Mutations in a nanobody against a Brachyspira DUF5678 protein

The target is a DUF5678 domain-containing protein from Brachyspira, possibly just one domain of it: MFEVENKFYEEHIKEFREKYLGKHIVIKGNELKGIYNSDEEAINESIKTMELGTFAVKIVSSNDEDTNWRFYSRVNF

The starting nanobody, numbered sequentially rather than by an antibody scheme, is: QVQLQESGGGLVQAGGSLRLSCAVSGSTDNILIVGWYRQAPGKQREFVASITSSGTTNYRDSVKGRFTISRDNAKNTVYLQMNSLKPEDTAVYYCNAITRGPYRGGILAQYWGQGTQVTVSS

Structure prediction before any mutation:
């Protein structure tokens, strides 16, 4: 689940930590889609152009064991 | 769990106005964003407008200046005021809520209403 986005982040992790430490970044496929100051902002801007469940939000931190990934799931009733 | 009930759709002439309502009930404390989407026949569902729990709004470019999203927290209702309606606004309009899930690592959940038809005649 989001394996491509995870690999993309790891390939660029030094750059992301240098430029975007503490930011909430949006990744879809092999692309950095945006850089934001909160999960709400990241999600709210991304849903303008991308379908729910197709992008990942990551908080860039100095620690890889952080709970900083966000992923959508669909719940229908 | 969250339940959404849309209302306010109908038939209107071009240039007219409608106000859609989305009544939100259930476990509302974790709602991050409420939004409106629309789907015309034969087309993919598209984003229209959203409002965050902090009150920040966003709009699809083609509706900016014509549509306004707002929230009445006392009634747990989100509104879409649609002015200067055009035939291309004809669609089923859906309310959507994005919630923070209980799981560590931030899996979000989303909920959809049943939709309300808006038809704009020339």
């Amino acid at each position: 689940m989001f394996e491509v986005e995870n690999k993309f982040y790891e390939e660029h992790i030094k750059e992301f930590r240098e430029k975007y430490l503490g930011k909430h970044i949006v990744i879809k496929g092999n692309e950095l889609k945006g850089i934001y100051n909160s999960d709400e902002e990241a999600i709210n801007e991304s849903i303008k152009t991308m379908e729910l469940g197709t992008f990942a939000v990551k908080i860039v931190s100095s620690n890889d064991e952080d709970t900083n990934w966000r992923f959508y799931s669909r719940v229908n009733f | 769990q969250v339940q959404l009930q849309e209302s306010g759709g109908g038939l209107v002439q071009a240039g007219g106005s409608l106000r859609l309502s989305c009544a939100v009930s259930g476990s509302t404390d974790n709602i991050l964003i409420v939004g409106w989407y629309r789907q015309a026949p034969g087309k993919q569902r598209e984003f229209v407008a959203s409002i965050t729990s902090s009150g920040t709004t966003n709009y699809r470019d083609s509706v900016k200046g014509r549509f306004t999203i707002s929230r009445d927290n006392a009634k747990n209702t989100v509104y879409l005021q649609m002015n200067s309606l055009k035939p291309e606004d004809t669609a089923v309009y859906y309310c959507n809520a994005i919630t923070r899930g209980p799981y560590r690592g931030g899996i979000l959940a989303q909920y959809w209403g049943q939709g309300t038809q808006v038809t704009v005649s020339s």

All structures and binding effects here are computed predictions, not experimental results.

The first step, p.Ile33Lys/p.Tyr111Lys, replaces a CDR1 isoleucine that rests on the target's helix at Ile43 and Asn44, and a CDR3 tyrosine that lies against the target's Phe77. The variant is predicted to bind worse, so the starting design remains the baseline. No reliable pose emerges. Putting charges into nonpolar contacts is often costly, but either lysine could be responsible.

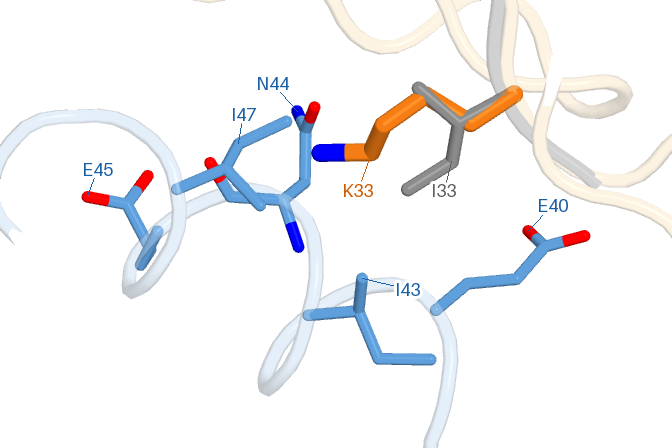
The p.Ile33Lys variant is laid onto the earlier pose near target Glu40, Ile43 and Asn44, with the old side chain gray, the new one orange and target residues blue. Only one of the repeated predictions is pictured each time, with dashes for its possible hydrogen bonds; the text goes by what most predictions agree on, which may be fewer bonds.

Next, p.Ile33Val alone shortens that same isoleucine, the neighbor of target Ile43 and Asn44, by one carbon. This is predicted to stabilize the complex greatly, and the variant becomes the baseline. Val33 keeps the contact with target Ile43. Since it gains no new partner, the likely explanation is fit: a smaller branched side chain may let the loop settle more comfortably on the helix.

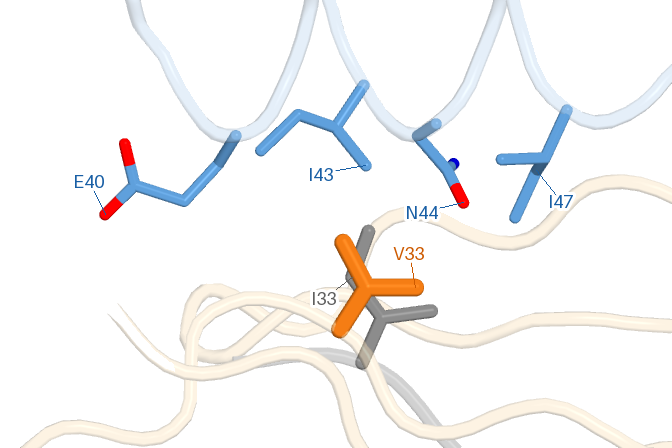
The p.Ile33Val mutation is shown with target Glu40, Ile43, Asn44 and Ile47.

The step p.Asn96Tyr/p.Arg100Tyr changes two CDR3 residues that only graze the target, Asn96 at its Leu52 and Arg100 at its Glu40. By the model, the variant is less likely to bind, and it is dropped. Tyr96 lies against target Ile47 and Leu52, and Tyr100 hydrogen-bonds to target Asp39 and leans on Arg70, while the binder's Gln110 loses target Leu52. These mostly richer contacts do not explain the result, though removing a positive charge near an acidic patch may contribute.

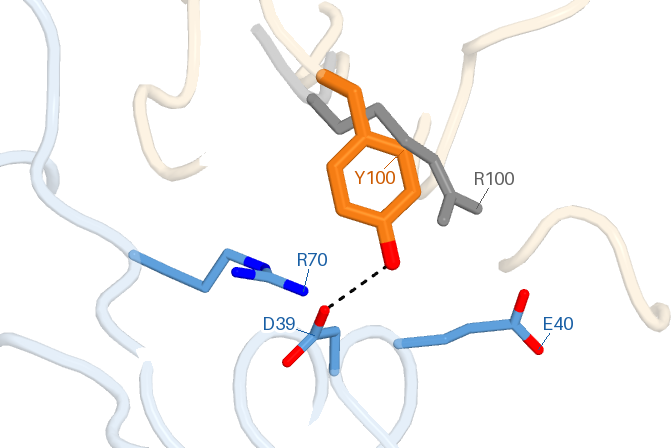
The p.Arg100Tyr mutation is shown with target Asp39, Glu40 and Arg70.

In p.Leu32Pro/p.Ser53Thr, both original residues meet the target's Glu40, Leu32 of CDR1 by packing and Ser53 of CDR2 through a hydrogen bond. Predicted binding is essentially unchanged, and the baseline stays. Thr53 retains the bond, and Pro32 touches target Asp39, Glu40 and Ile43. The pose shifts, adding contacts along the helix but taking the binder's Leu108 off target Phe71 and Tyr72, and Phe47 off target Lys48. Gains and losses may simply cancel.

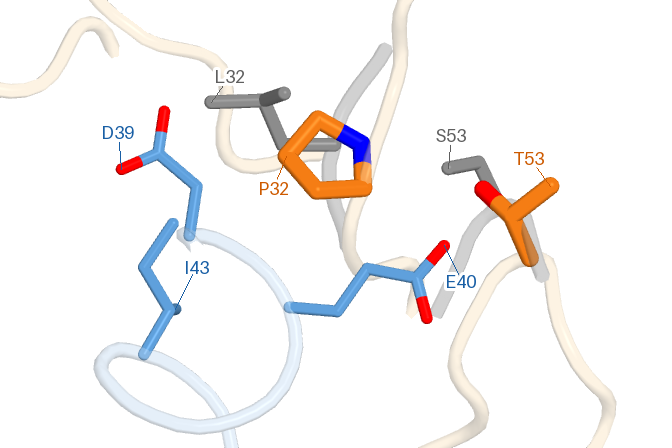
The p.Leu32Pro/p.Ser53Thr pair is shown with target Asp39, Glu40 and Ile43.

With p.Thr57Asp/p.Ile98Tyr, the positions involved are a CDR2 threonine that brushes target Asn44 and a CDR3 isoleucine seated against target Ile43 and Leu52. The pair is predicted to destabilize the complex severely and is not kept. The model cannot place this variant with confidence. A ring may be too bulky at position 98, and an aspartate may be unwelcome near an acidic helix, but this step cannot separate the two.

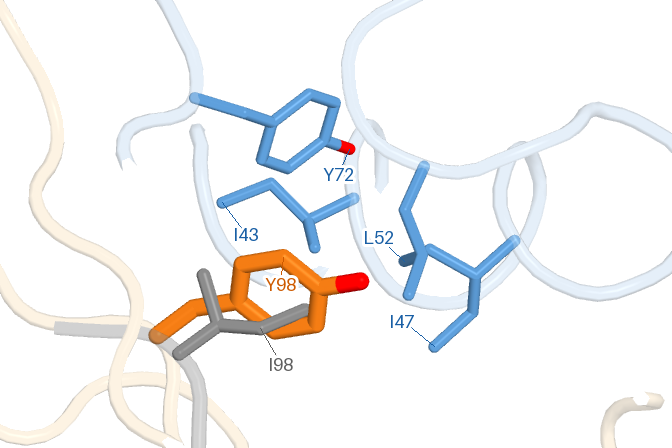
The p.Ile98Tyr mutation is shown with target Ile43, Ile47, Leu52 and Tyr72.

The step p.Thr57Pro/p.Gln110Ala again changes the threonine at the edge of target Asn44, and also trims a CDR3 glutamine that rests on target Leu52. This variant is predicted to bind better, and both mutations enter the baseline. Pro57 and Ala110 make only faint contact with the target, but the backbone of the binder's Thr56 now hydrogen-bonds to target Asn44. Proline restricts the backbone and may hold CDR2 in a suitable shape, although the alanine could matter as much.

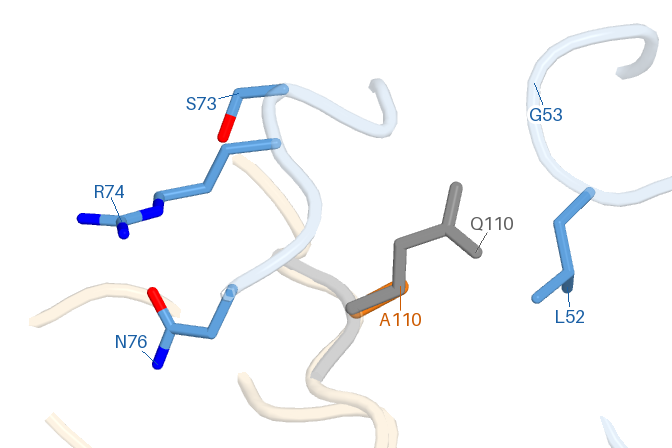
The p.Gln110Ala mutation is shown with target Leu52, Ser73, Arg74 and Asn76.

Then comes p.Pro57Leu/p.Leu108Tyr. Pro57 only skims target Asn44, whereas Leu108 in CDR3 nestles against target Ile43, Arg70, Phe71 and Tyr72 and pairs its backbone with those of target Phe71 and Ser73. The variant is far less likely to bind, by the model, and is discarded. Tyr108 reaches target Asp39, Ile43 and Val57, hydrogen-bonding to the aspartate, but the backbone pairing disappears, as does the bond from the binder's Thr56. Both loops seem to lose an anchor, so the cost may be shared.

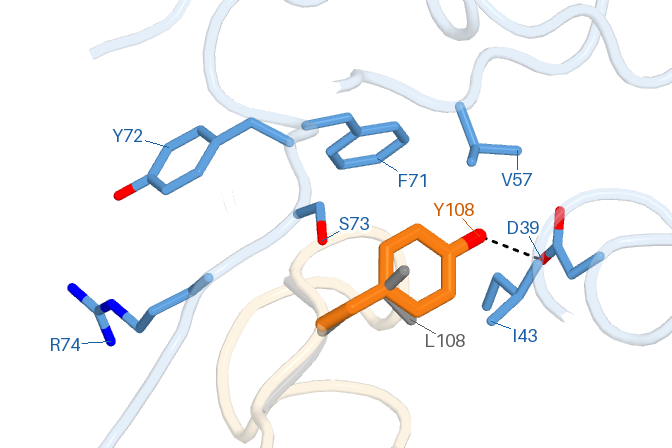
The p.Leu108Tyr mutation is shown with target Asp39, Ile43, Val57, Phe71, Tyr72 and Ser73.

On its own, p.Leu108Ile swaps the leucine beside target Ile43 and Arg70 through Ser73 for its isomer. The change is predicted to destabilize the complex, so leucine stays. Ile108 still touches target Ile43, Phe71 and Tyr72, but it loses Arg70, and its backbone bonds to Tyr72 instead of Phe71 and Ser73. Isoleucine branches closer to the backbone, which probably makes it harder to satisfy side-chain packing and backbone pairing together.

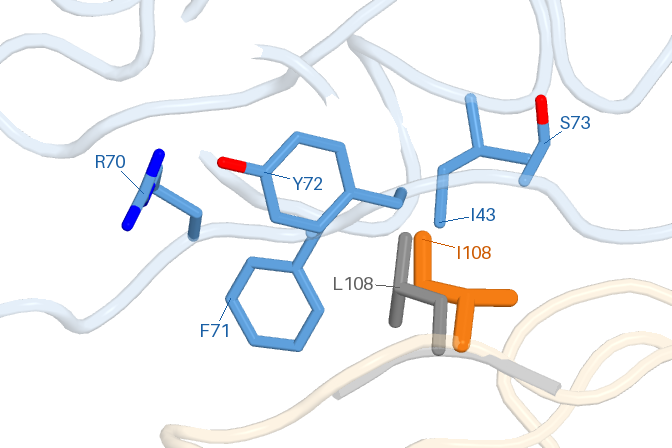
The p.Leu108Ile mutation is shown with target Ile43, Arg70, Phe71, Tyr72 and Ser73.

The mutation p.Ile98Trp enlarges a CDR3 residue that, in this baseline, touches target Ile43, Leu52 and Tyr72. The variant is predicted to bind much worse and is set aside. Trp98 trades target Tyr72 for Ile47. Farther along the loop, the binder's Ile107 loses its contact with target Ser73, and Leu108 loses its backbone bond to that serine. The large ring plausibly pushes CDR3 out of position, even though its hydrophobic chemistry suits the patch.

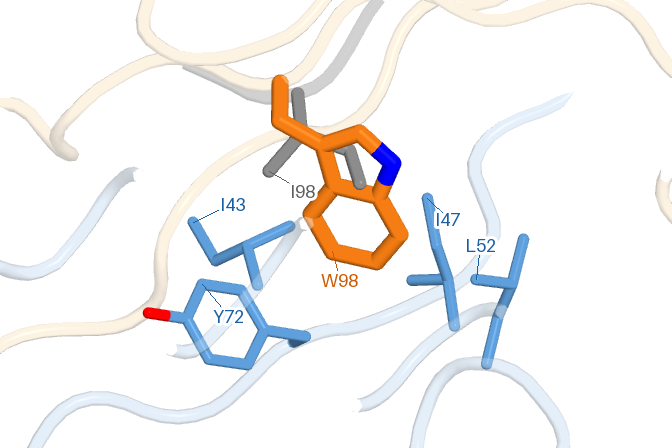
The p.Ile98Trp mutation is shown with target Ile43, Ile47, Leu52 and Tyr72.

In p.Leu108Ile/p.Ala109Asn, the leucine paired with target Phe71 and Ser73 changes together with its neighbor, an alanine in slight contact with target Ser73. By the model, binding becomes less likely, and the baseline holds. Asn109 hydrogen-bonds to target Asn76, while the backbone of Ile108 now pairs with target Tyr72 and Arg74. Since the isoleucine alone is already unfavorable, it may account for the result, and little can be concluded about the asparagine.

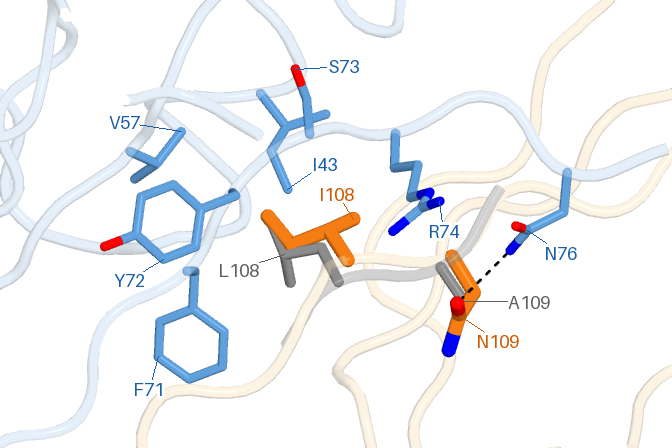
The p.Leu108Ile/p.Ala109Asn pair is shown with target Ile43, Phe71, Tyr72, Ser73, Arg74 and Asn76.

The step p.Leu32Asn/p.Gly106Pro alters a CDR1 leucine now lying on target Asp39, Glu40 and Ile43, and a CDR3 glycine that grazes target Trp69 and Arg70. It is predicted to destabilize the complex markedly and is not carried forward. Asn32 keeps target Glu40 and Ile43, and Pro106 only brushes Trp69. The binder's Ile107 comes off target Ser73, and Leu108 off target Arg70. Proline may deny CDR3 a shape that glycine allows, though a polar residue at position 32 could also hurt.

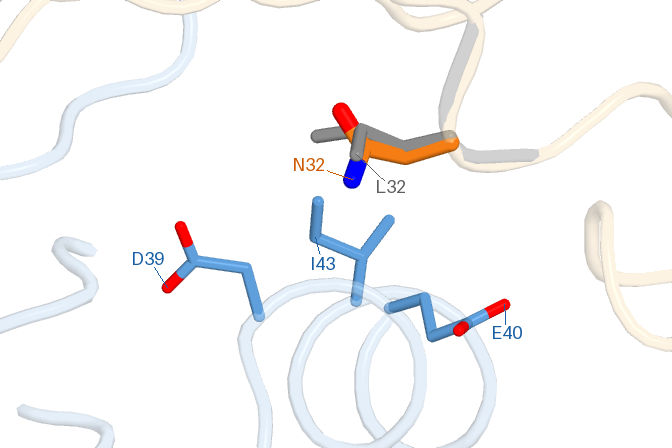
The p.Leu32Asn mutation is shown with target Asp39, Glu40 and Ile43.

With p.Thr52Tyr, an aromatic ring replaces the CDR2 threonine that sits against target Glu40 and Asn44. Much worse binding is predicted, and threonine is retained. There is no dependable pose to inspect. The two target residues lie one helical turn apart, and the space over them probably cannot hold a tyrosine without forcing the binder away.

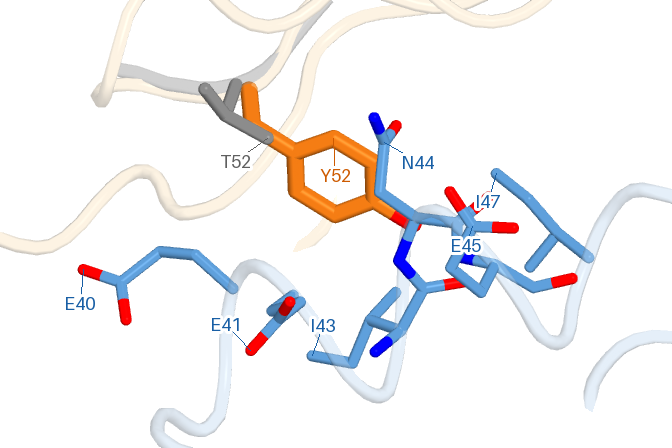
The p.Thr52Tyr variant is laid onto the earlier pose near target Glu40, Ile43 and Asn44.

The pair p.Ser50Gly/p.Ile98Val shrinks a CDR2 serine that hydrogen-bonds to target Asn44 and the CDR3 isoleucine touching target Ile43, Leu52 and Tyr72. The variant is predicted to bind worse, leaving the baseline as it is. Gly50 has no hydroxyl to make that bond, and Val98 no longer reaches target Tyr72. Either loss could outweigh the gains, which include a backbone bond between the binder's Gly106 and target Phe71.

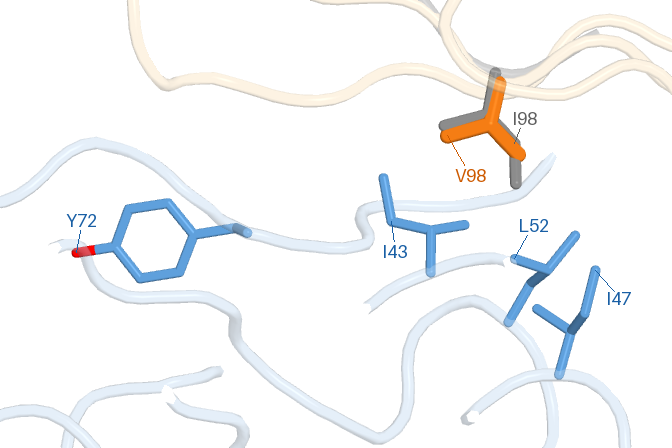
The p.Ile98Val mutation is shown with target Ile43, Ile47, Leu52 and Tyr72.

In p.Gly101Asp/p.Ala109Asn, both mutations fall in CDR3, where Gly101 has no lasting contact with the target and Ala109 just reaches its Ser73. The variant is more likely to bind, by the model, and becomes the baseline. Neither new side chain engages the target appreciably, but the backbone of the binder's Gly106 gains a hydrogen bond to target Phe71. An indirect effect on loop shape is plausible. That bond also appears in the preceding variant, so it is no guarantee of improvement, and neither mutation can be credited alone.

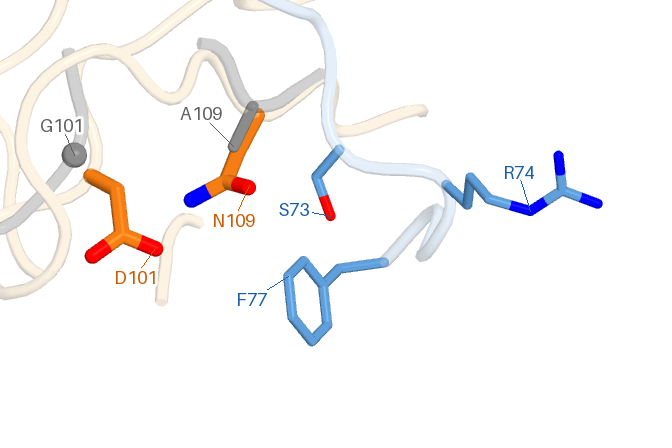
The p.Gly101Asp/p.Ala109Asn pair is shown with target Ser73, Arg74 and Phe77.

Next is p.Thr52Ser/p.Leu108Ile. Thr52 rests on target Glu40 and Asn44, while Leu108 now touches target Ile43, Arg70 and Tyr72 and bonds to the backbone at Phe71 and Ser73. The pair is predicted to destabilize the complex and is dropped. Ser52 keeps the threonine's partners. Ile108 preserves the backbone pairing this time, but its side chain gives up target Ile43 and Tyr72 while picking up Phe71. This again suggests that isoleucine struggles to do both jobs, although the serine's missing methyl group may count too.

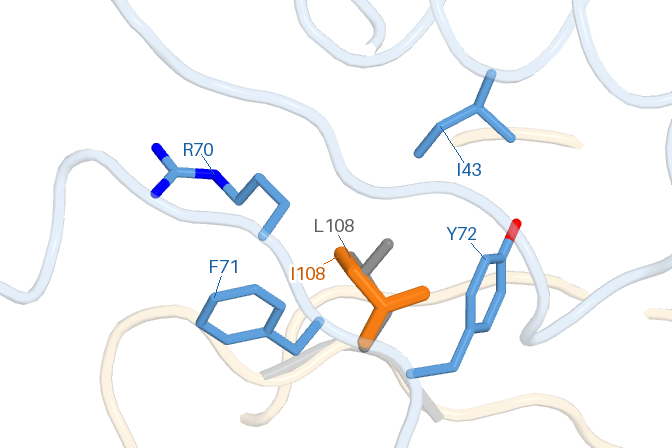
The p.Leu108Ile mutation is shown with target Ile43, Arg70, Phe71 and Tyr72.

The step p.Gly105Lys/p.Leu108Ile combines the same swap, at the leucine paired with the target's strand, with a change to a CDR3 glycine that skims target Thr67. This variant is predicted to bind far worse, and the baseline stands. Lys105 lies against target Thr67, but Ile108 has no backbone pairing, and the framework residues Tyr37 and Trp112 both leave target Leu52. The drop exceeds that for the isoleucine alone on an earlier baseline, hinting that the loss of glycine adds strain.

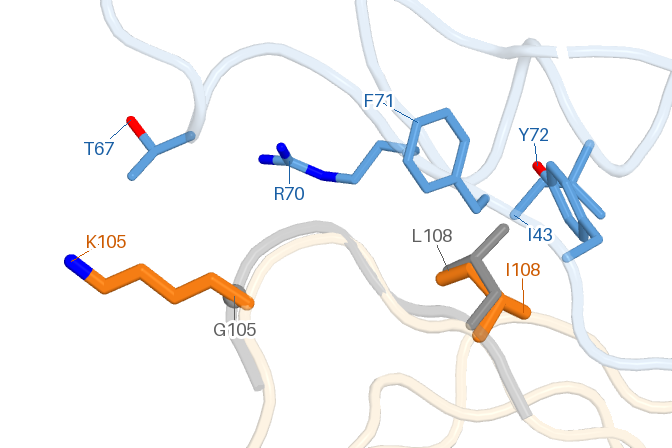
The p.Gly105Lys/p.Leu108Ile pair is shown with target Ile43, Thr67, Arg70, Phe71 and Tyr72.

With p.Val33Phe/p.Tyr111Ile, the changes fall on the valine now touching target Ile43 and Asn44, and on a CDR3 tyrosine that no longer makes steady contact. By the model, the variant is much less likely to bind, and it is not kept. Its placement on the target is uncertain. Crowding by Phe33 would agree with the earlier preference for valine over isoleucine, but Tyr111 might also support the nanobody's own structure.

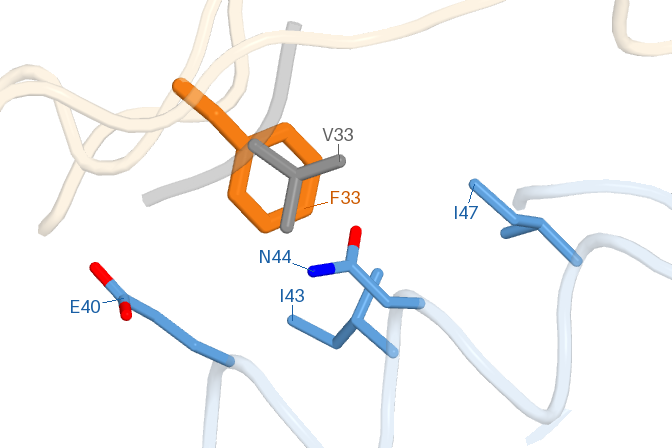
The p.Val33Phe mutation is shown with target Glu40, Ile43, Asn44 and Ile47.

In p.Ser53Gly/p.Ile98Leu, the CDR2 serine has by now only a glancing contact with target Glu40, and the CDR3 isoleucine rests on target Ile43. The pair is predicted to destabilize the complex strongly, so both original residues stay. Gly53 loses touch with the target, Leu98 meets target Leu52 instead of Ile43, the pose shifts, and the binder's Ile107 leaves target Ser73. Position 98 may be sensitive to shape as well as size, though the glycine could also loosen CDR2.

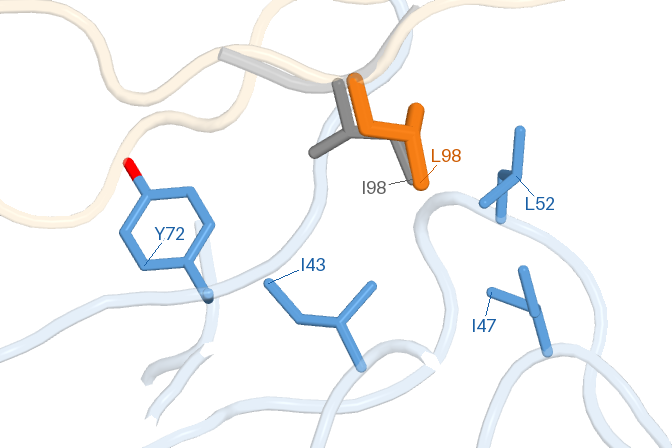
The p.Ile98Leu mutation is shown with target Ile43, Ile47, Leu52 and Tyr72.

The step p.Asn58Leu/p.Arg100His replaces two polar residues. Asn58 in CDR2 hydrogen-bonds to target Glu45 and the backbone of Asn44 and touches Lys48, while Arg100 in CDR3 now forms a salt bridge with target Asp39, despite lying near the like-charged Arg70. Far worse binding is predicted, and the baseline is unchanged. Leu58 merely rests on target Asn44 and Lys48, His100 touches target Arg70 without the salt bridge, and the binder's Thr56 loses its bond to target Asn44. Losing these polar links is the likely cause, with each mutation's share unknown.

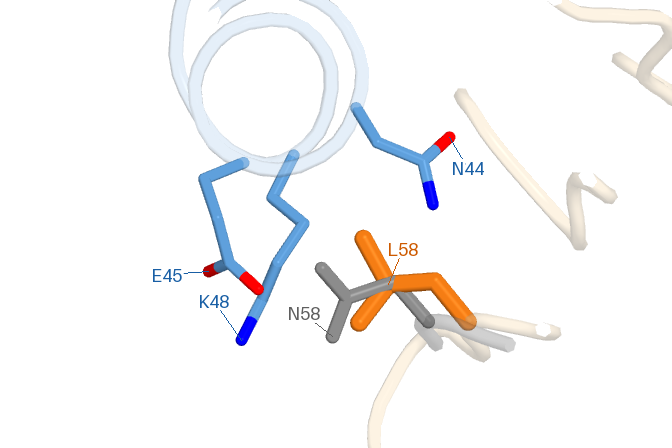
The p.Asn58Leu mutation is shown with target Asn44, Glu45 and Lys48.

The best design overall carries p.Ile33Val/p.Thr57Pro/p.Gly101Asp/p.Ala109Asn/p.Gln110Ala. It has a confidently modelled interface and is predicted to bind far better than the starting nanobody. Its sequence is: QVQLQESGGGLVQAGGSLRLSCAVSGSTDNILVVGWYRQAPGKQREFVASITSSGTPNYRDSVKGRFTISRDNAKNTVYLQMNSLKPEDTAVYYCNAITRDPYRGGILNAYWGQGTQVTVSS

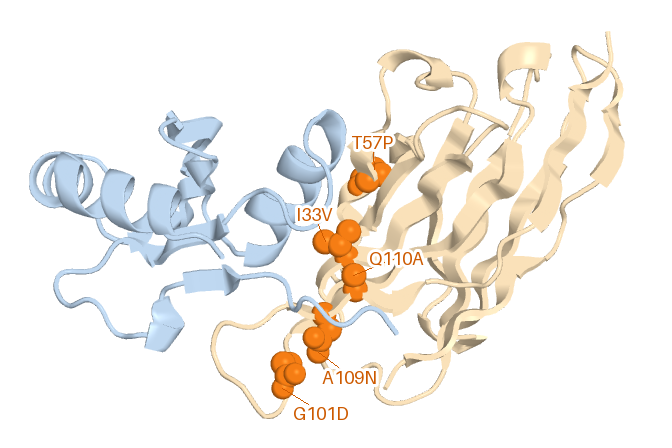
The whole final complex is shown with the target pale blue, the binder pale orange and the side chains that differ from the start as orange spheres.

The predictions favor a binder that fits closely on the target's helix from Asp39 to Lys48 and pairs its backbone with the target at Phe71 and Ser73. Around target Ile43, they favor moderate aliphatic side chains: valine at binder position 33, isoleucine at 98 and leucine at 108. Framework Phe47 covers target Ile47 and Lys48, while Tyr37 and Trp112 cover target Leu52, though none of these three is varied here.

The helix's polar face appears to want small or hydrogen-bonding partners, namely the binder's Ser50, Thr52, Asn58 and the backbone of Thr56 around target Asn44, with Arg100 facing target Asp39. Pro57 with Ala110, and Asp101 with Asn109, are favored as pairs, perhaps for their effect on loop shape.

The clearest things to avoid, by the model, are large rings at binder positions 52 and 98 and isoleucine at 108. Evidence from paired mutations also argues against bulk or charge at 33, replacing the glycines at 105 and 106, and removing the polar links to the helix. On this target, a side chain's new contacts rarely seem worth disturbing the way the loops already sit.